# Shaping a minibinder against a Streptomyces transposase-like protein

The target is a transposase IS200-like domain-containing protein from Streptomyces, possibly just one domain of it.

Target sequence: MLVQARVDGDHLLVQLPGRLAFAARQRTLNVSLEPVAEVRVEPSWWRALRIGAPGRHYRFRPGRWCAGQLRHARGRDFVALMENHPALVIDFDHWQSPYVRLALSVGNPHGLAALLRDRAGRLGGTPADDAPCDAN

The starting binder, 93 residues long: MEKLTYKEVQKALGPDSQNFFKVAMFVKDGLSPEDVEEALSTLILMIESSPKAREAFEKILEVPDENVDFSEIGLTAENIKKLKALIEEALNN

Folding the sequences together gives this model.
């Protein structure tokens, strides 16, 4: 069961599946897209993990999955990754965000990456209509 | 002769096990010179910062290749040879 993520206005809403939610001690995330600096899909999920130390709530099952916070010299990453799934990687400007990276195993990572790039690009200009569920 | 499994190394490394996992994956899936350099740098950092890491790596080198079983994370016998070569290089720097 994969991580669920959707764009809702200027925010990314993330829901972790039960196993990863328990490991991370967190079922959902709600992050602003305004500080998004880069979005990409990492085909080899393990490459999305940076060298660092486990944060307060982090679990790692080698070759299977990992979830939680990782601390490193540039800040904190939130990860929710599963083996054999490409990772959606979102990097943020660290001065505007509690995380400098989200790395997530989502079902349609390329489609979501394209949507995120489009929404992040528009936050610096003319915003779109109201939230997507109410738009037109 | 007693087998050395990835789970045993993971337990010995504790918090450092994720960093070692990345090294193993560079050996398994990474073929670029940059991947090799990153793997070596990671091993050197672990050795410099953790006596437990040094001890675990020395143990890996002492165990004959055929008795190192990291199949849990997908490493083949050929991968084990490459991994040991990198560990040996890191210990000598």
């Amino acid at each position: 069961m994969l991580v669920q993520a959707r764009v809702d206005g200027d925010h990314l809403l993330v829901q972790l599946p039960g196993r990863l939610a328990f490991a991370a001690r967190q079922r959902t995330l709600n992050v602003s897209l305004e500080p998004v600096a880069e979005v990409r899909v990492e085909p080899s999920w393990w490459r999305a993990l940076r060298i660092g130390a486990p944060g307060r709530h982090y679990r790692f099952r080698p070759g299977r999955w990992c979830a939680g916070q990782l601390r490193h010299a540039r800040g904190r990453d939130f990860v929710a990754l599963m083996e054999n799934h490409p990772a959606l990687v979102i990097d943020f400007d660290h001065w505007q965000s509690p995380y400098v990276r989200l790395a997530l195993s989502v079902g349609n990572p390329h489609g979501l990456a394209a949507l995120l790039r489009d929404r992040a690009g528009r936050l610096g200009g003319t915003p779109a209509d109201d939230a997507p569920c109410d738009a037109n | 002769m007693e087998k050395l499994t990835y789970k045993e190394v993971q337990k010995a490394l504790g918090p450092d096990s994720q960093n070692f996992f990345k090294v193993a994956m560079f050996v398994k899936d990474g073929l670029s010179p940059e991947d090799v350099e990153e793997a070596l740098s990671t091993l050197i950092l672990m050795i410099e910062s953790s006596p437990k890491a040094r001890e675990a790596f020395e143990k890996i080198l002492e165990v004959p290749d055929e008795n190192v079983d990291f199949s849990e994370i997908g490493l083949t016998a050929e991968n084990i040879k490459k991994l040991k070569a990198l560990i040996e290089e890191a210990l000598n720097n």

The target's site includes helical Trp45, Trp46 and Arg47, a loop from Leu49 to Pro54, strand residues Tyr58 and Phe60, and loop residues Pro62 and Gly63. All structures and outcomes here are computed, with nothing measured in a laboratory.

Each variant changes the binder and is compared with the reference, the best design so far, which is replaced only when a variant outranks it.

## The contacts around target Trp46 and Pro62

Problem: Is predicted binding lower or higher after Tyr6Phe + Met25Ser + Asp29Val?

Solution: Lower. In the reference, the binder's first-helix Tyr6 rests on target Pro62, while its second-helix Met25 and Asp29 lie against target Trp46, the aspartate also donating or accepting a hydrogen bond. The variant cannot be placed reliably. Losing cover for the tryptophan is a plausible cause, but no substitution is tested alone.

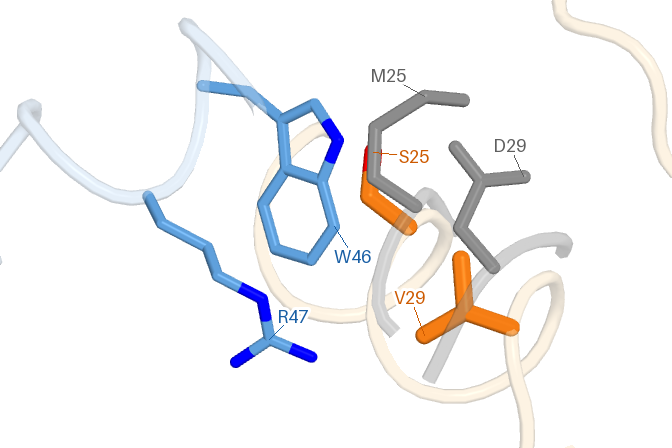
Asp29Val and Met25Ser beside target Trp46 and Arg47, with old side chains gray, new ones orange and target residues blue. Here and below, any dashes link polar atoms that lie close in one sampled model; some don't hold up in repeat predictions, and the text doesn't count them.

Problem: Would Lys22Ile + Ile73Trp give us a better binder?

Solution: No, an equivalent one is predicted. In the second helix, binder Ile22 still touches target Leu49, but loses lysine's hydrogen bond to that backbone and its contact with target Trp46. The binder's loop residue 73 meets target Pro62 with either side chain.

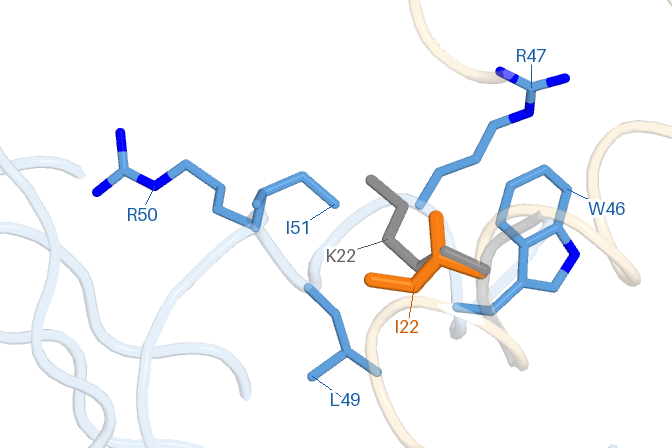
Lys22Ile near target Trp46 and Leu49.

Problem: Suppose Met25Ile + Leu45Phe were present. Would this be a poorer binder?

Solution: Yes, a poorer one in the prediction. Binder Met25 lies against target Trp46, and binder Leu45, in the third helix, grazes target Ile51. No dependable complex emerges with the replacements. Branching at one position or bulk at the other may disturb the fit.

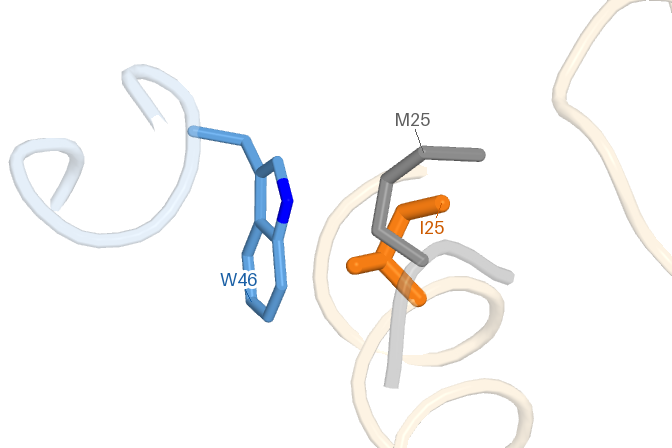
Met25Ile beside target Trp46.

## The surface around target Tyr58 and Phe60

Problem: Does predicted binding fall or rise with Gln18Lys?

Solution: It falls sharply. From the second helix, binder Gln18 hydrogen-bonds to target Tyr58 and the Arg50 backbone, nestling against target Tyr58, Phe60 and Leu70. The lysine variant has no trustworthy placement. Lysine adds charge and cannot accept hydrogen bonds, which probably suits this partly aromatic niche poorly.

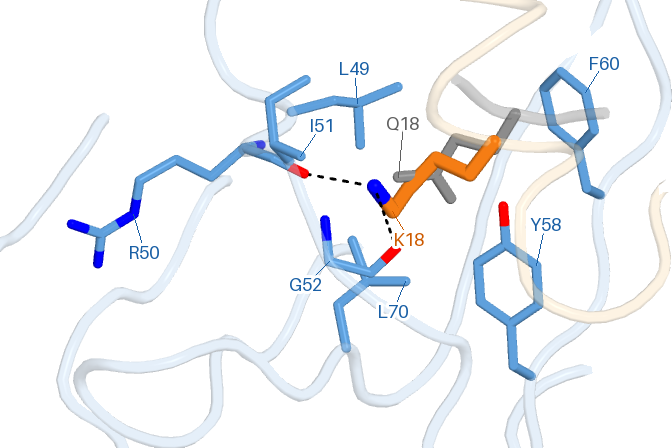
Gln18Lys among target Arg50, Tyr58, Phe60 and Leu70.

Problem: Would ordering Phe21Tyr + Gly30Ile get us a better binder?

Solution: No, a comparable one is expected. The binder's second-helix ring at 21 still meets target Trp45, Phe60, Pro62 and Gly63, now hydrogen-bonding to the last one's backbone. Binder Gln18 gains a bond to target Gly52, while binder loop position 30 loses a faint contact with target Arg47. Extra hydrogen bonds need not improve a design.

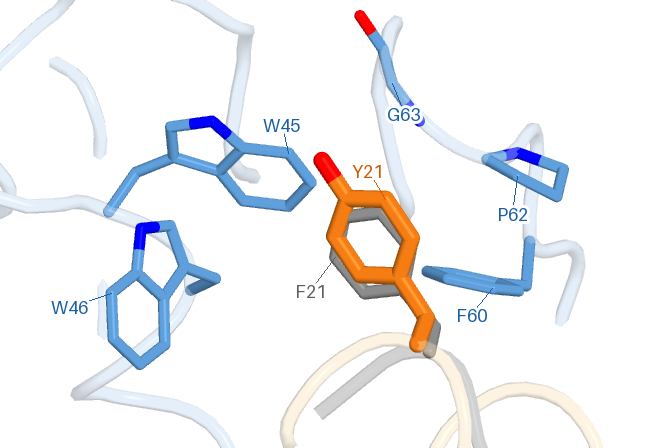
Phe21Tyr among target Trp45, Phe60, Pro62 and Gly63.

Problem: Suppose we made Ser17Ile + Phe21Asp. Would binding suffer?

Solution: Yes, severely, by prediction. Binder Ser17, also in the second helix, only brushes target Phe60, whereas binder Phe21 fills a hydrophobic patch. The variant finds no convincing arrangement. Burying a carboxylate there is probably costly, though the isoleucine may contribute.

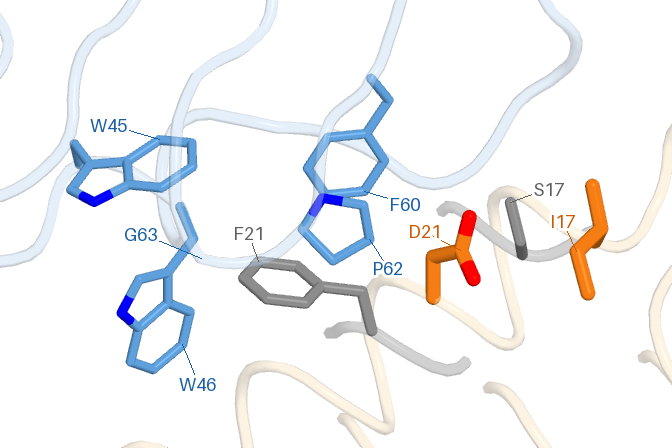
Phe21Asp and Ser17Ile near target Trp45, Phe60 and Pro62.

Problem: Is modelled binding lower or higher after Phe21Gln?

Solution: Neither; it is essentially the same. Binder Gln21 loses target Trp45 but keeps Phe60 and Pro62 and hydrogen-bonds to the Gly63 backbone. Binder Phe26 also reaches target Arg47. These additions may offset the missing ring.

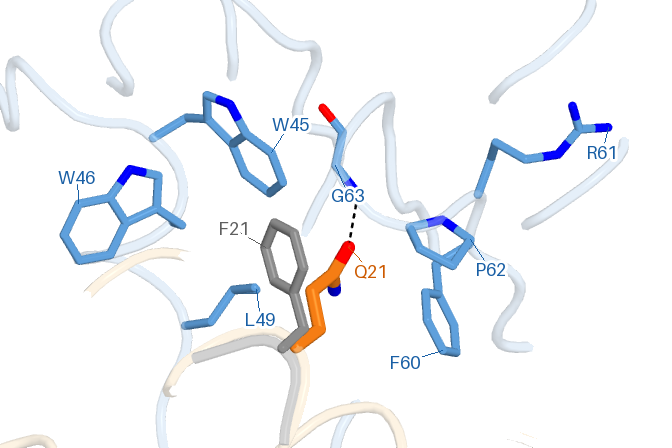
Phe21Gln near target Phe60, Pro62 and Gly63.

Problem: Would Phe21Leu + Leu45Ala improve on what we have?

Solution: No, a far worse binder is predicted, with no reliable placement. Both binder side chains shrink, one at the patch around target Phe60 and the other beside target Ile51. Either lost interface packing or weaker support between the binder's helices could be responsible.

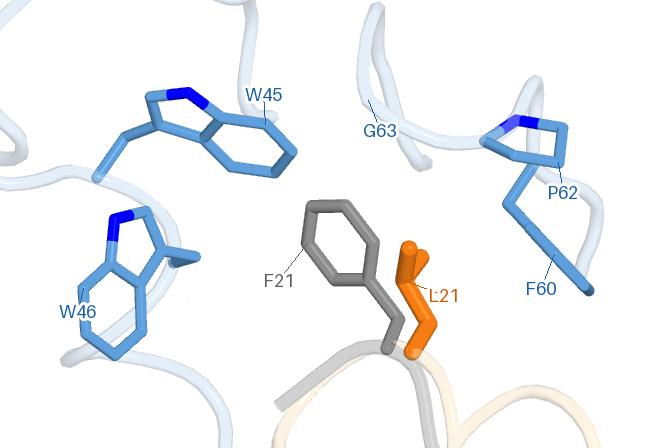
Phe21Leu near target Trp45, Phe60 and Pro62.

Problem: Suppose Pro15Glu + Gln18Thr were present. Would the binder be poorer?

Solution: No, it is predicted to be better, and becomes the reference. Binder loop position 15 still touches target Pro54. Binder Thr18 retains the hydrogen bond to target Tyr58 and contact with Phe60, giving up target Arg50 and Leu70. A compact, neutral polar residue appears sufficient, although the two substitutions' effects cannot be separated.

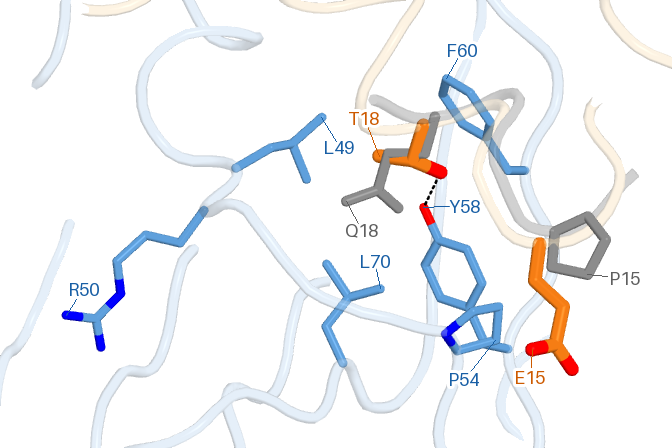
Gln18Thr and Pro15Glu near target Pro54, Tyr58 and Phe60.

## The rim near target Arg47 and the binder beyond it

Problem: Is computed binding lower or higher after Tyr6Phe + Phe26Lys?

Solution: Higher, and both substitutions carry forward. Binder Phe6 stays on target Pro62, and second-helix Lys26 on target Trp46, despite the nearby positive charge of target Arg47. Binder Gln10, in the first helix, gains a hydrogen bond to the backbone of target Phe60, which may help.

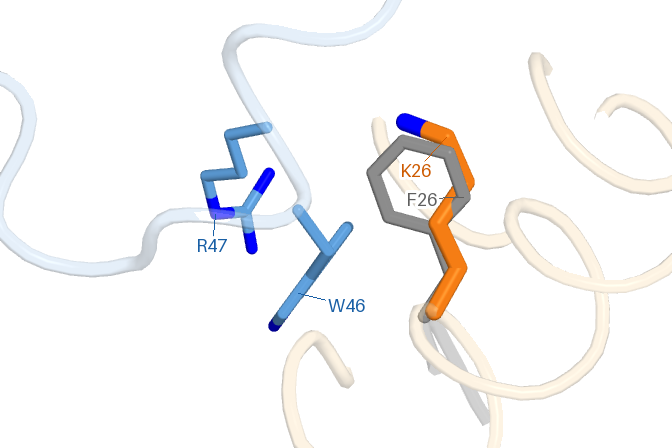
Phe26Lys beside target Trp46 and Arg47.

Problem: Would ordering Val36Lys give us a better binder?

Solution: Yes, by prediction, and it becomes the reference. Neither side chain at this third-helix position consistently touches the target, so the contacts do not explain the gain.

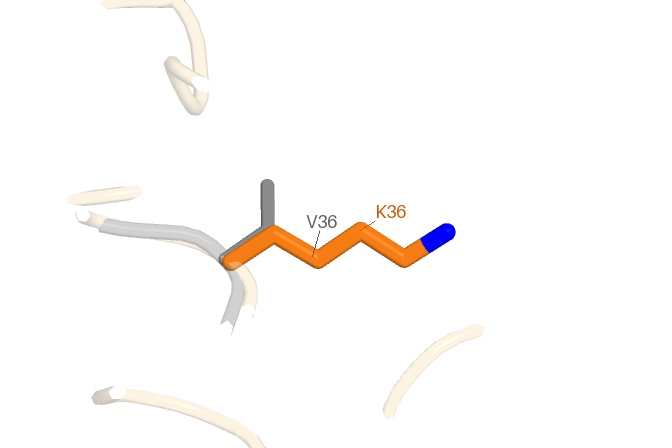
Val36Lys, with no target residue close enough to draw.

Problem: Suppose we added Asp16Asn + Lys26Leu + Thr76Asp. Would binding weaken?

Solution: No, it is expected to strengthen, and all three are kept. Binder Leu26 maintains contact with target Trp46 while removing a positive charge beside target Arg47. Relief of repulsion is plausible but not isolated. Binder positions 16, in the second helix, and 76, in a loop, make no lasting target contact before or after.

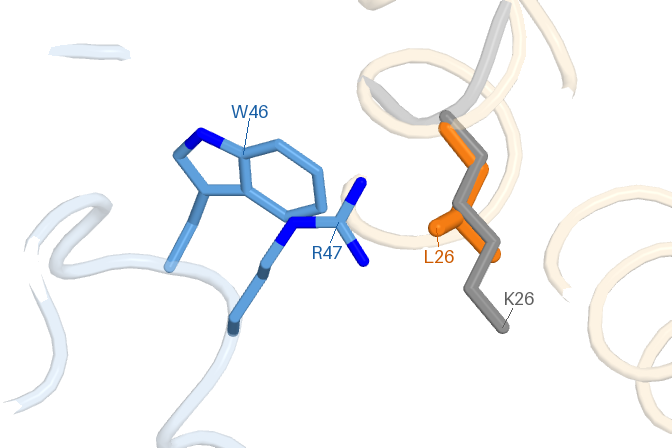
Lys26Leu beside target Trp46 and Arg47.

## The hydrophobic patch and its neighbors

Problem: In this reference, is predicted binding lower or higher after Phe21Gln?

Solution: Much lower. Binder Phe21 now contacts target Trp46 and Leu49 as well as its original partners, and glutamine merely skims the patch. Binder Thr18 loses target Phe60 and binder Lys22 loses target Trp46, though new contacts form elsewhere. A substitution tolerated earlier is now costly, perhaps because the ring has become more enclosed.

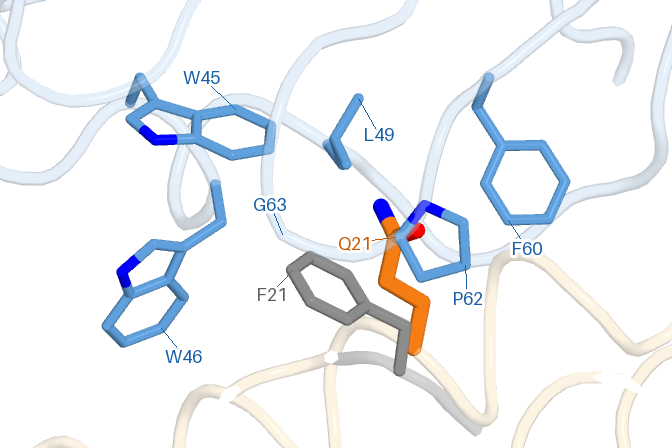
Phe21Gln among target Trp45, Trp46, Leu49 and Phe60.

Problem: Would Phe6Leu + Leu26Met + Glu72Ile give us a better binder?

Solution: No, the computed result is equivalent. Binder Leu6 and Met26 preserve contact with target Pro62 and Trp46 respectively, suggesting some freedom among hydrophobic side chains. Binder loop position 72 loses only a glancing touch on target Pro62.

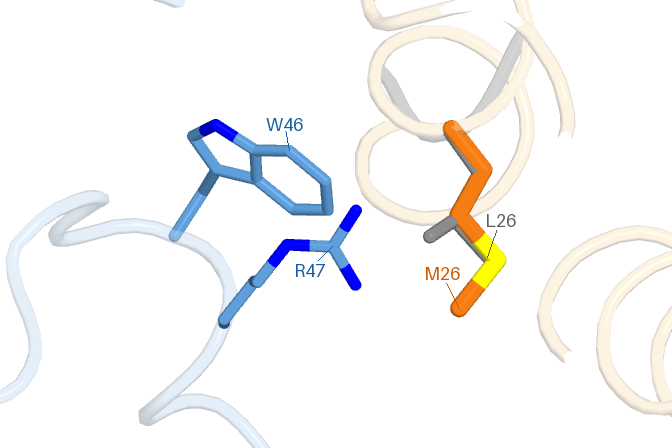
Leu26Met beside target Trp46 and Arg47.

Problem: Suppose Gln10Ser + Thr18Tyr were present. Would this be a poorer binder?

Solution: Yes, far poorer in the prediction. Binder Ser10 hardly reaches target Pro62, where glutamine rested. Binder Tyr18 packs widely and hydrogen-bonds to the backbones of target Gly52 and Ala53, but forfeits the bond to target Tyr58. Binder Asn19 and Phe21 lose target Ile51 and Leu49 respectively, so the large ring may push its neighbors out of place.

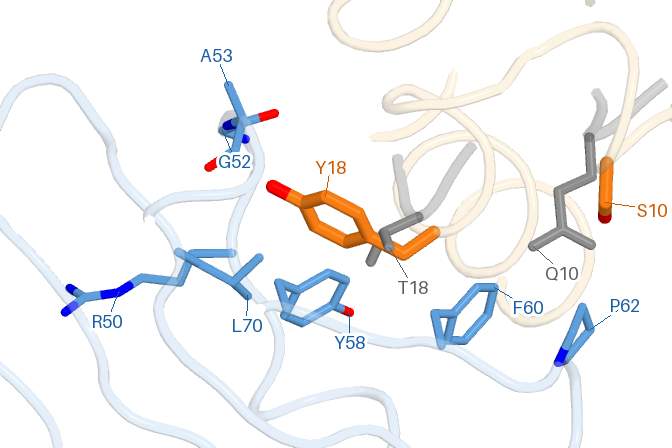
Thr18Tyr and Gln10Ser near target Gly52, Ala53, Tyr58 and Pro62.

## The charged contacts near target Arg47 and Leu49

Problem: Does modelled binding fall or rise with Glu15Ser + Lys22Asp?

Solution: It falls steeply, leaving no credible complex. Binder Glu15 had touched target Pro54, while binder Lys22 lay along target Trp46 and Leu49 and bonded to the latter's backbone. Since the earlier isoleucine variant managed without that bond, aspartate's charge and scant nonpolar surface are likelier causes, with serine possibly contributing.

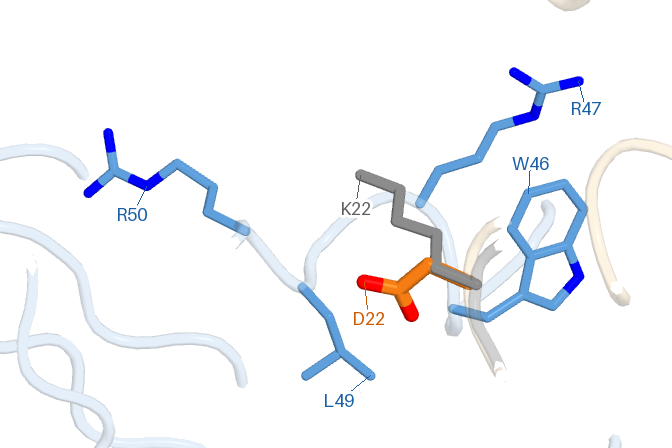
Lys22Asp near target Trp46 and Leu49.

Problem: Would ordering Asp29Glu + Asp35Trp get us a better binder?

Solution: No, a much worse one is predicted. In the reference, binder Asp29 and third-helix Asp35 both form salt bridges with target Arg47. Glutamate still touches target Trp46, and the new tryptophan lies against the arginine, but both bridges vanish. Their loss probably matters, and keeping a negative charge does not guarantee keeping its pairing.

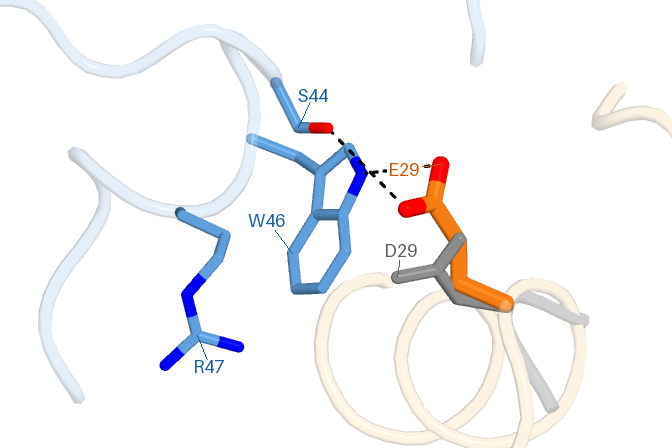
Asp29Glu near target Ser44, Trp46 and Arg47.

## The whole interface

The best design carries Tyr6Phe + Pro15Glu + Asp16Asn + Gln18Thr + Phe26Leu + Val36Lys + Thr76Asp. It ranks far above the start, and its interface is predicted with confidence.

Final sequence: MEKLTFKEVQKALGENSTNFFKVAMLVKDGLSPEDKEEALSTLILMIESSPKAREAFEKILEVPDENVDFSEIGLDAENIKKLKALIEEALNN

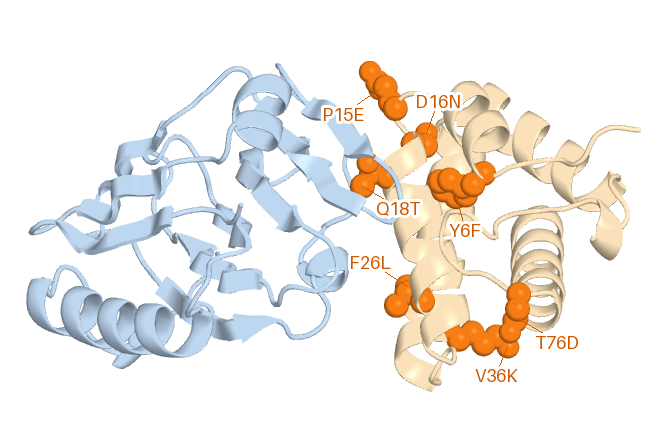
The final complex, with the target pale blue, the binder pale orange and side chains that differ from the start as orange spheres.

What does this target want? The predictions favor an interface carried by the binder's second helix. Phenylalanine at 21 spans the patch formed by target Trp45, Trp46, Leu49, Phe60 and Pro62, while a small, neutral polar residue at 18 hydrogen-bonds to target Tyr58. Side chains with nonpolar length at 22, 25 and 26 cover target Trp46, and aspartates at 29 and 35 pair with target Arg47. Around them, binder Phe6, Gln10 and Ile73 meet target Pro62, and binder Asn19 and Thr42 meet target Ile51. Binder Lys36 is favored without any direct contact.

The predictions argue against lysine at binder position 18 and, in the refined interface, glutamine at 21. Less certainly, because the substitutions came in combinations, they disfavor a bulky ring at 18, aspartate at 21 or 22, replacing Met25 with serine or isoleucine, and disturbing the two aspartates that hold target Arg47.